The target is an NlpC/P60 family protein from Nocardioidaceae.

Target sequence: MPTTTGRTFARASALAGALLLSATLIAVPTPGARATAAVAGPVAATPTATPTATPTATPTATPRPKPSFGQRVLSVVSTRRGSPYVYGASGPRRFDCSGLTMWTFRKLGRKLPHSSSAQYGRTKHVRASARRVGDLVFFHDGGGIYHVAIYAGRNRIWHAPYSGARVRKERLWTSAVYYGRVR

Starting minibinder sequence: QEEARRAAIAEAVRLAQQGREEAAFRVLRRELGDVFSPYELARRVHALSDPRTREAARQSLLRRLGLLPSQ

Predicted complex (target, then binder):
Amino acid sequence: MPTTTGRTFARASALAGALLLSATLIAVPTPGARATAAVAGPVAATPTATPTATPTATPTATPRPKPSFGQRVLSVVSTRRGSPYVYGASGPRRFDCSGLTMWTFRKLGRKLPHSSSAQYGRTKHVRASARRVGDLVFFHDGGGIYHVAIYAGRNRIWHAPYSGARVRKERLWTSAVYYGRVR
Amino acid sequence: QEEARRAAIAEAVRLAQQGREEAAFRVLRRELGDVFSPYELARRVHALSDPRTREAARQSLLRRLGLLPSQ
Repeated sequence: MPTTTGRTFARASALAGALLLSATLIAVPTPGARATAAVAGPVAATPTATPTATPTATPTATPRPKPSFGQRVLSVVSTRRGSPYVYGASGPRRFDCSGLTMWTFRKLGRKLPHSSSAQYGRTKHVRASARRVGDLVFFHDGGGIYHVAIYAGRNRIWHAPYSGARVRKERLWTSAVYYGRVR
Repeated sequence: QEEARRAAIAEAVRLAQQGREEAAFRVLRRELGDVFSPYELARRVHALSDPRTREAARQSLLRRLGLLPSQ
């Protein structure tokens, strides 16, 4: 079996790089991600990122927003970025598609079966227009389910894609999916 | 088996060009499912539907099967 393995995937990268129009977007911030995570809140409550108070209404009594369940789902699944796909695996370091979803939801107190089809049958089906972060995304061929991922917002998903790949977040490239909400 | 696989790829290309991605997926899954996972096939079918990526996707199917002519 001749394999042309030698050809790494380099191809894809070549083209995109040439176009650096990187509009120097003054768009400032990556901050969101980190700053917020830093918890160290702004001491600056007086104003820091949160315009508190504009801020005012610096409501000392304002409770901090709690992460939604879906945000907690993403927080858990993202810790597995880079884990290898292994058929039949369900963590903590190797996963197949439904093993990743099963492991993730188990960390949040929810049980799912280790089968994408069975997971579809156990979730509340929701329309694409009502999808939320943390919903399951079931890939189908008009009837049968053959893959499952976690919706990450902004038309992206977390999943363990196939043998030889690793857990990753990527764009959802097809509309041939159903959505299910774990309760 | 090689002829059936080449024919399936050719048919999937035609179906994808017509916008019939689910049909193209089923043709490929029937003949290539022992080599490609369903997710891999679905991605290739999507790429076959776009003229910008169609030829690369066709070649990637053939290459994984060892059916490209000598380079």

Every structure and binding effect described here is a computational prediction, not a measurement.

The first mutant changes the binder's arginine 26 to phenylalanine. The arginine sits in helix 2, where it just grazes the target's Asp141. This change is predicted to weaken binding, so the starting design remains the current lead. The model cannot place the mutant on the target with confidence. A flexible, positive side chain is probably a better neighbor for an aspartate than an oily ring is.

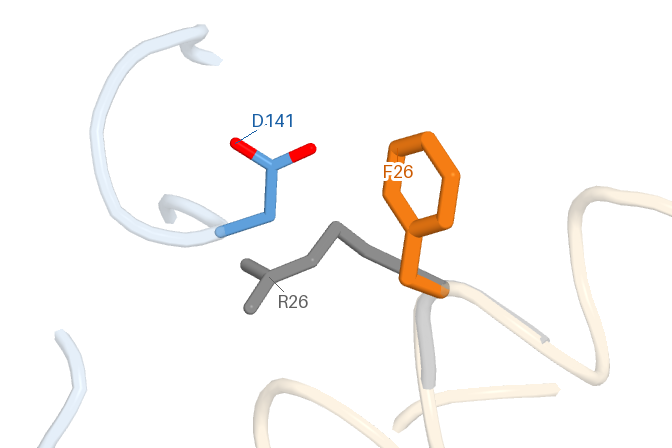
Arginine 26 to phenylalanine, overlaid on the earlier pose beside the target's Asp141, with the old side chain in gray, the new one in orange and the target in blue. Each close-up shows one of several predicted models, with close polar atoms joined by dashes; the text follows the consensus of the predictions, so the two can differ.

Next comes serine 37 to glycine, in the binder's loop just before helix 3, where the serine lightly brushes the target's Tyr162. Introducing glycine is predicted to raise binding by a large margin, and this mutant becomes the current lead. Gly37 has no lasting contact with the target, but the binder shifts: its Glu21 now rests against the target's Thr8 and Phe9, and its Glu22 forms a backbone-to-backbone hydrogen bond with the target's Arg7. Those contacts need not be the cause. Glycine allows backbone angles that other residues find awkward, so it may let the loop seat helix 3 more comfortably.

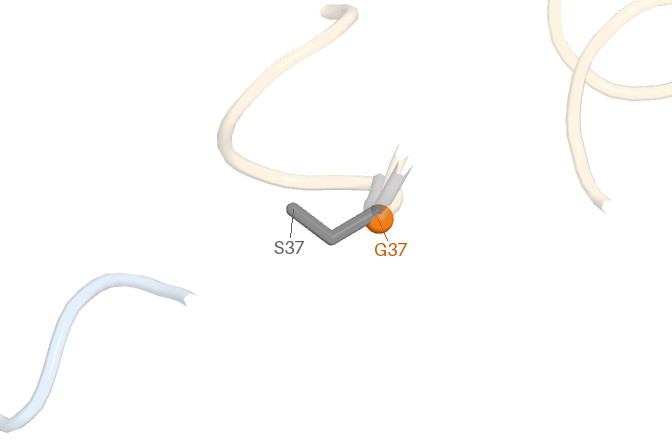
Serine 37 to glycine, with the earlier binder overlaid on the new pose.

Within helix 3, a mutant changes arginine 43 to leucine. The binder's arginine forms a salt bridge with the target's Glu170 and leans on Trp173, while lying close to the like charge of the target's Arg168. For this change, the model expects binding to fall sharply. No reliable bound arrangement emerges. One possible reason is that leucine puts a purely hydrophobic group beside two charged target residues, which prefer water or polar partners.

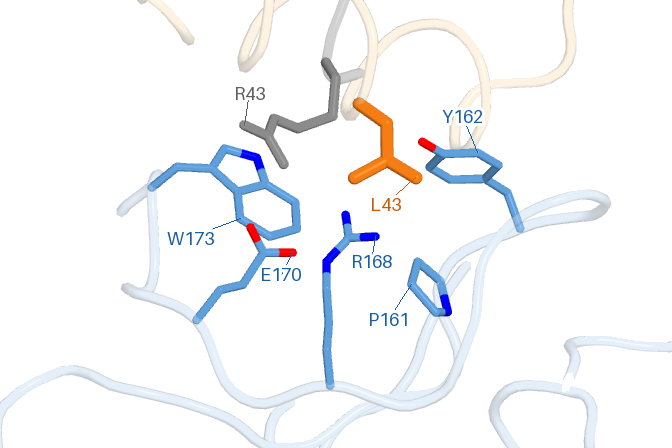
Arginine 43 to leucine, among the target's Pro161, Tyr162, Arg168, Glu170 and Trp173.

Proline 38 to leucine alters the start of the same helix, where the proline ring sits against the target's Tyr146. This mutant is predicted to bind far less strongly than the current lead. Its position on the target is too uncertain to read contacts from. Proline fits well at the beginning of a helix and often nestles against aromatic rings, so the longer, more flexible leucine may spoil both the local shape and the fit.

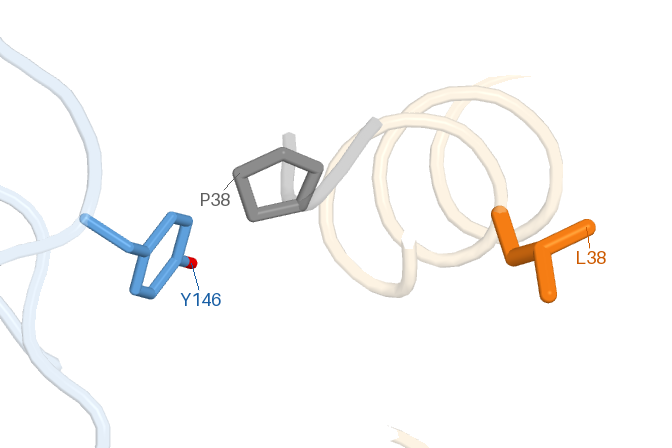
Proline 38 to leucine, overlaid on the earlier pose beside the target's Tyr146.

Another mutant changes the binder's arginine 43 to methionine, replacing the side chain that pairs with the target's Glu170 and touches Trp173. Once methionine is introduced, the modelled interaction weakens greatly, and again there is no trustworthy pose. Methionine keeps much of arginine's length and flexibility, which suggests that reach without polarity is not enough here.

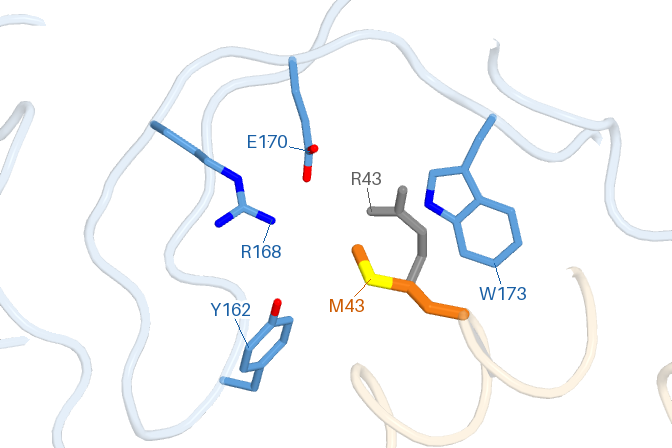
Arginine 43 to methionine, overlaid on the earlier pose with the target's Tyr162, Arg168, Glu170 and Trp173.

In helix 2, phenylalanine 25 to asparagine replaces a binder ring that lies against the target's Asp141 and Tyr146. The change leaves predicted binding about as it is, and is not carried forward. Asn25 makes no consistent contact, the binder moves, and its contacts with the target's Arg7, Thr8 and Phe9 disappear. Apparently neither the ring nor those contacts are essential.

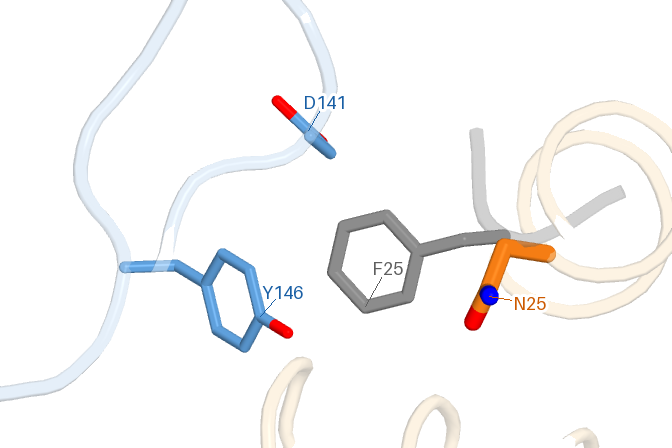
Phenylalanine 25 to asparagine, beside the target's Asp141 and Tyr146.

Arginine 43 to tyrosine puts an aromatic ring where the binder's arginine meets the target's Glu170 and Trp173. Introducing it is expected to lower binding steeply. The model finds no convincing way to dock this mutant. Despite its hydroxyl, tyrosine is bulky and largely nonpolar, so it may suit this charged patch as poorly as leucine and methionine do.

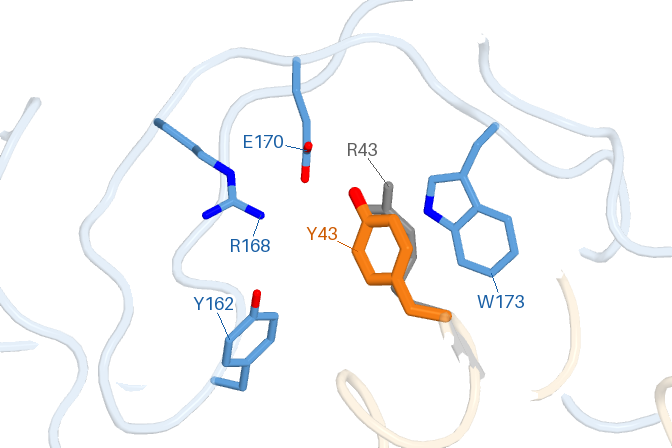
Arginine 43 to tyrosine, overlaid on the earlier pose with the target's Tyr162, Arg168, Glu170 and Trp173.

Glycine 33 to serine falls in the binder's loop between helices 2 and 3, at a position with no regular contact with the target. For this change, the model expects binding to rise, and Ser33 joins Gly37 in the current lead. The serine does not engage the target either. The binder settles differently and gives up its contacts with the target's Arg7, Thr8 and Phe9, another sign that they are dispensable. The contacts do not explain the gain, though an effect on loop shape is possible.

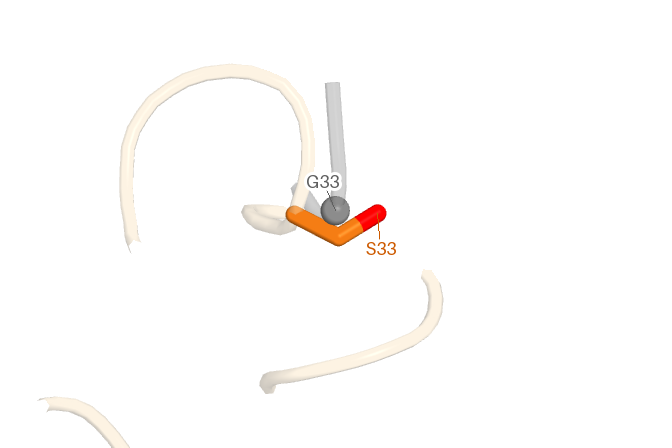
Glycine 33 to serine, seen close up on the binder.

The next change is glutamate 22 to phenylalanine, in helix 2. In the current lead, this glutamate touches the target's Asp141 and hydrogen bonds to the backbone of the adjacent Gly142. The mutant is predicted to bind more strongly, and it becomes the current lead, keeping Ser33 and Gly37. With the pose adjusted, Phe22 lies across the target's His140, Asp141, Gly142 and Ala176. The ring probably helps by covering more surface, and removing a negative charge from beside Asp141 may help too.

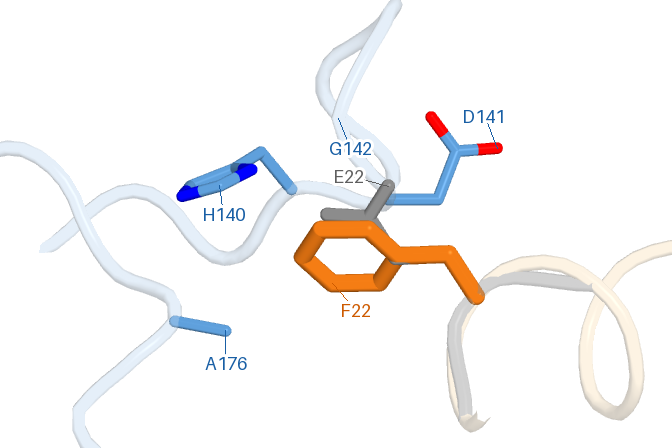
Glutamate 22 to phenylalanine, with the earlier binder overlaid on the new pose near the target's His140, Asp141, Gly142 and Ala176.

Farther along the binder's helix 3, histidine 46 to lysine replaces a ring that rests on the target's Trp173. Once lysine is introduced, the computed interaction persists with little difference, and the current lead keeps its histidine. The binder shifts, but Lys46 still touches Trp173. Its long carbon chain can plausibly cover the tryptophan about as well as histidine does.

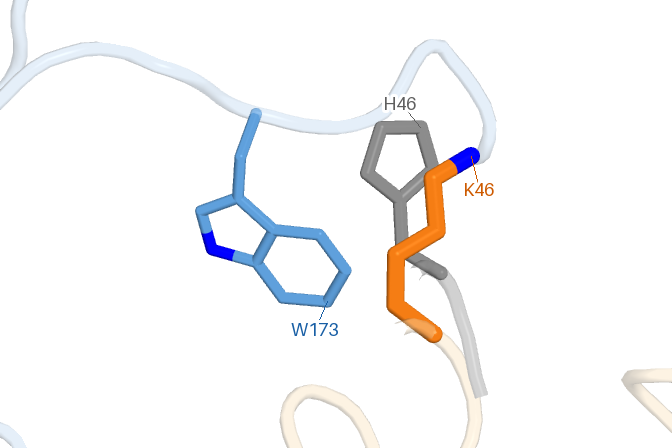
Histidine 46 to lysine, beside the target's Trp173.

Arginine 43 to glutamine puts a neutral, polar side chain in place of the binder residue that pairs with the target's Glu170 and leans on Trp173. This leaves predicted binding roughly where it is, and the arginine stays. In a shifted pose, Gln43 keeps the contact with Trp173 but has no salt bridge. Polarity may therefore matter more than positive charge, and losing the attraction to Glu170 could be offset by losing the repulsion from the target's Arg168.

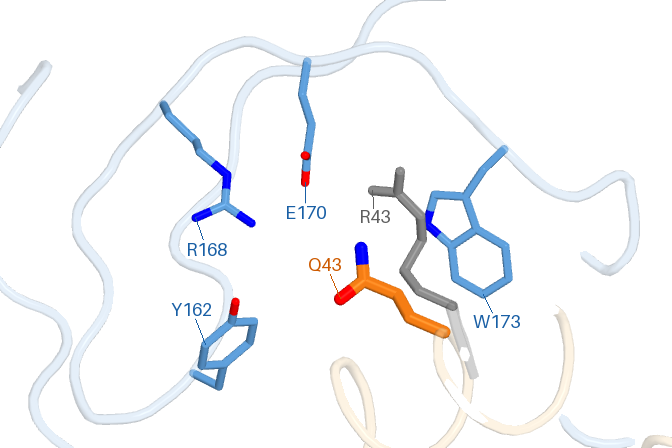
Arginine 43 to glutamine, among the target's Tyr162, Arg168, Glu170 and Trp173.

One position earlier, alanine 42 to valine enlarges a binder side chain tucked against the target's Tyr146 and Trp173. Introducing valine is predicted to lower binding, so the current lead is unchanged. Val42 touches both rings and also the target's Phe9, and the binder moves. An added contact does not guarantee a better fit: the branched side chain may crowd a space suited to a methyl group, and valine is also less at home in a helix.

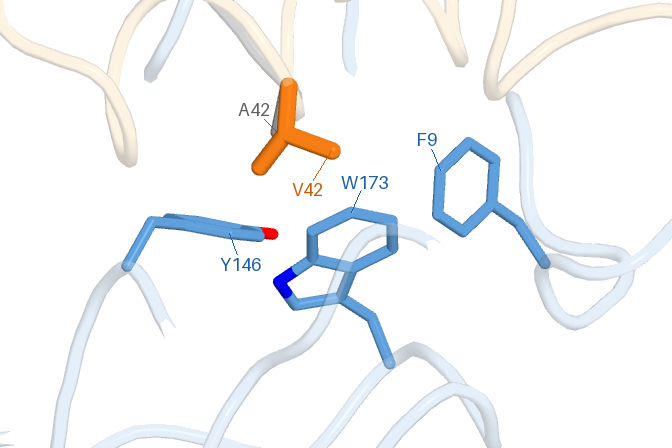
Alanine 42 to valine, with the earlier binder overlaid on the new pose near the target's Phe9, Tyr146 and Trp173.

Leucine 62 to arginine adds a charge to the binder's helix 4, where the leucine has no sustained contact with the target. For this change, the model expects binding to hold, and the leucine is retained. Arg62 finds no partner on the target either, which is probably why it makes so little difference.

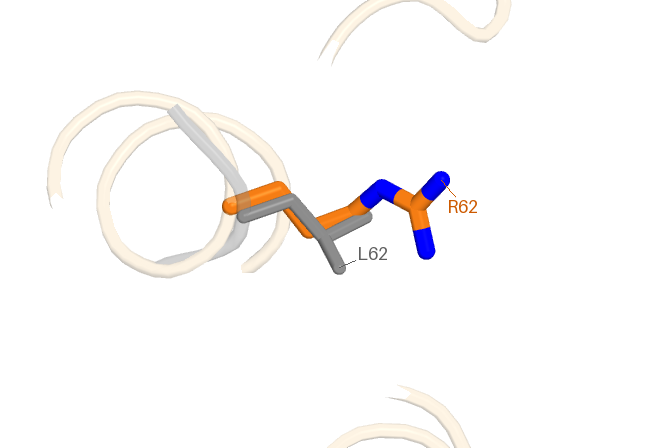
Leucine 62 to arginine, seen close up on the binder.

In the binder's helix 1, glutamate 2 to arginine reverses the charge of another residue that does not engage the target. This mutant is predicted to bind about as strongly as the current lead, and is not adopted. Although the pose moves, Arg2 forms no stable contact, suggesting that the charge here matters little.

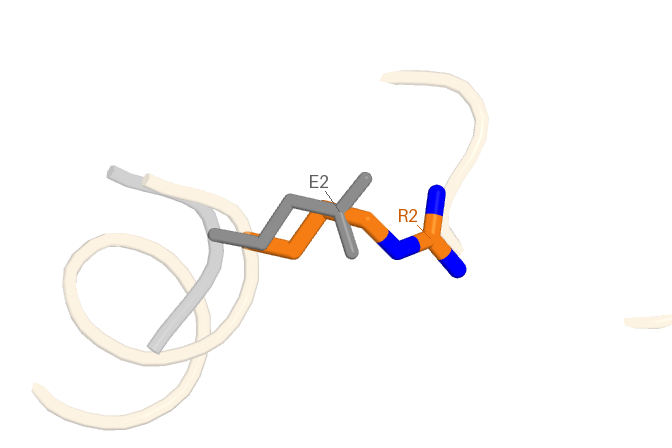
Glutamate 2 to arginine, seen close up on the binder.

Arginine 43 to glutamate reverses a charge at the interface, where the binder's arginine pairs with the target's Glu170, sits near Arg168 and touches Trp173. Once glutamate is introduced, the modelled interaction stays much the same, and the current lead stands. Glu43 still rests on Trp173, now with Glu170 as a like-charged neighbor. Because the target offers one charge of each sign here, either charge on the binder may meet a mix of attraction and repulsion.

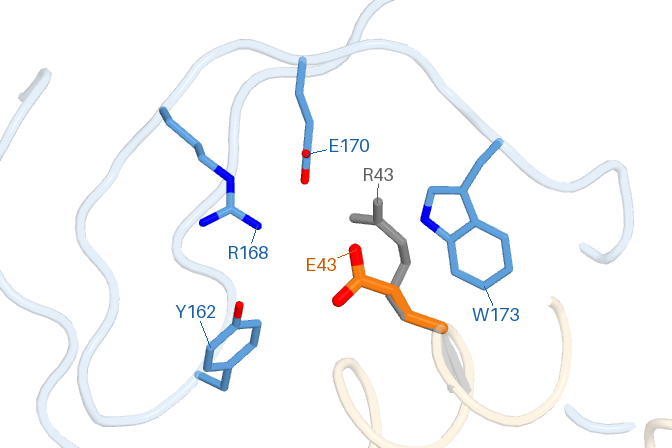
Arginine 43 to glutamate, among the target's Tyr162, Arg168, Glu170 and Trp173.

The best design overall combines serine 37 to glycine, glycine 33 to serine and glutamate 22 to phenylalanine. It is predicted to bind far better than the starting design, and its interface is modelled with confidence.

Final sequence: QEEARRAAIAEAVRLAQQGREFAAFRVLRRELSDVFGPYELARRVHALSDPRTREAARQSLLRRLGLLPSQ

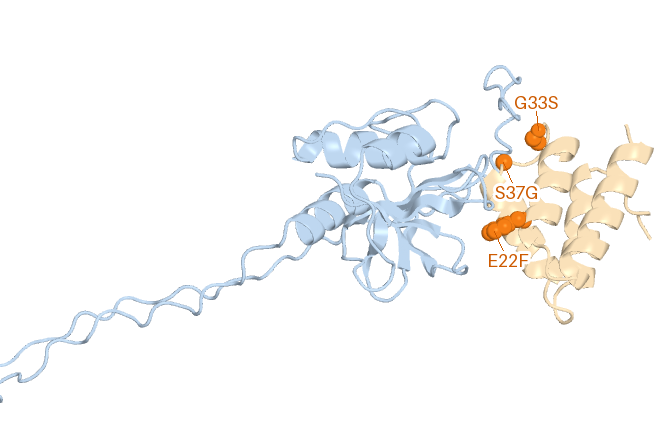
The whole final complex, with the target in pale blue, the binder in pale orange and the side chains that differ from the start as orange spheres.

Against this target, the predictions favor a binder that lays helix 3 closely against the target's Tyr146 and Trp173. They prefer compact residues at binder positions 38 and 42: proline over leucine, and alanine over valine. The binder's Tyr39 touches the target's Phe139, His147, His159, Pro161, Tyr162 and Trp173 and hydrogen bonds to Glu170 and Trp173, while the binder's Glu40 meets the target's Tyr162. Tyr39 looks central, though no mutant tests either residue. At binder position 46, histidine and lysine serve about equally.

At binder position 43, the predictions favor a flexible polar side chain, whether arginine, glutamine or glutamate, and argue against leucine, methionine and tyrosine. Those three are assessed in an earlier lead than glutamine and glutamate are, so the surrounding design may account for some of the contrast.

On helix 2, they favor phenylalanine at 22 to cover the target's surface around His140 to Gly142. The same ring is best avoided at 26, where arginine forms a salt bridge and a backbone hydrogen bond with the target's Asp141 in the final design. Binder position 25 is more forgiving, accepting asparagine as well as phenylalanine. In the loop joining the two helices, the predictions favor Ser33 and especially Gly37, even though neither holds on to the target itself.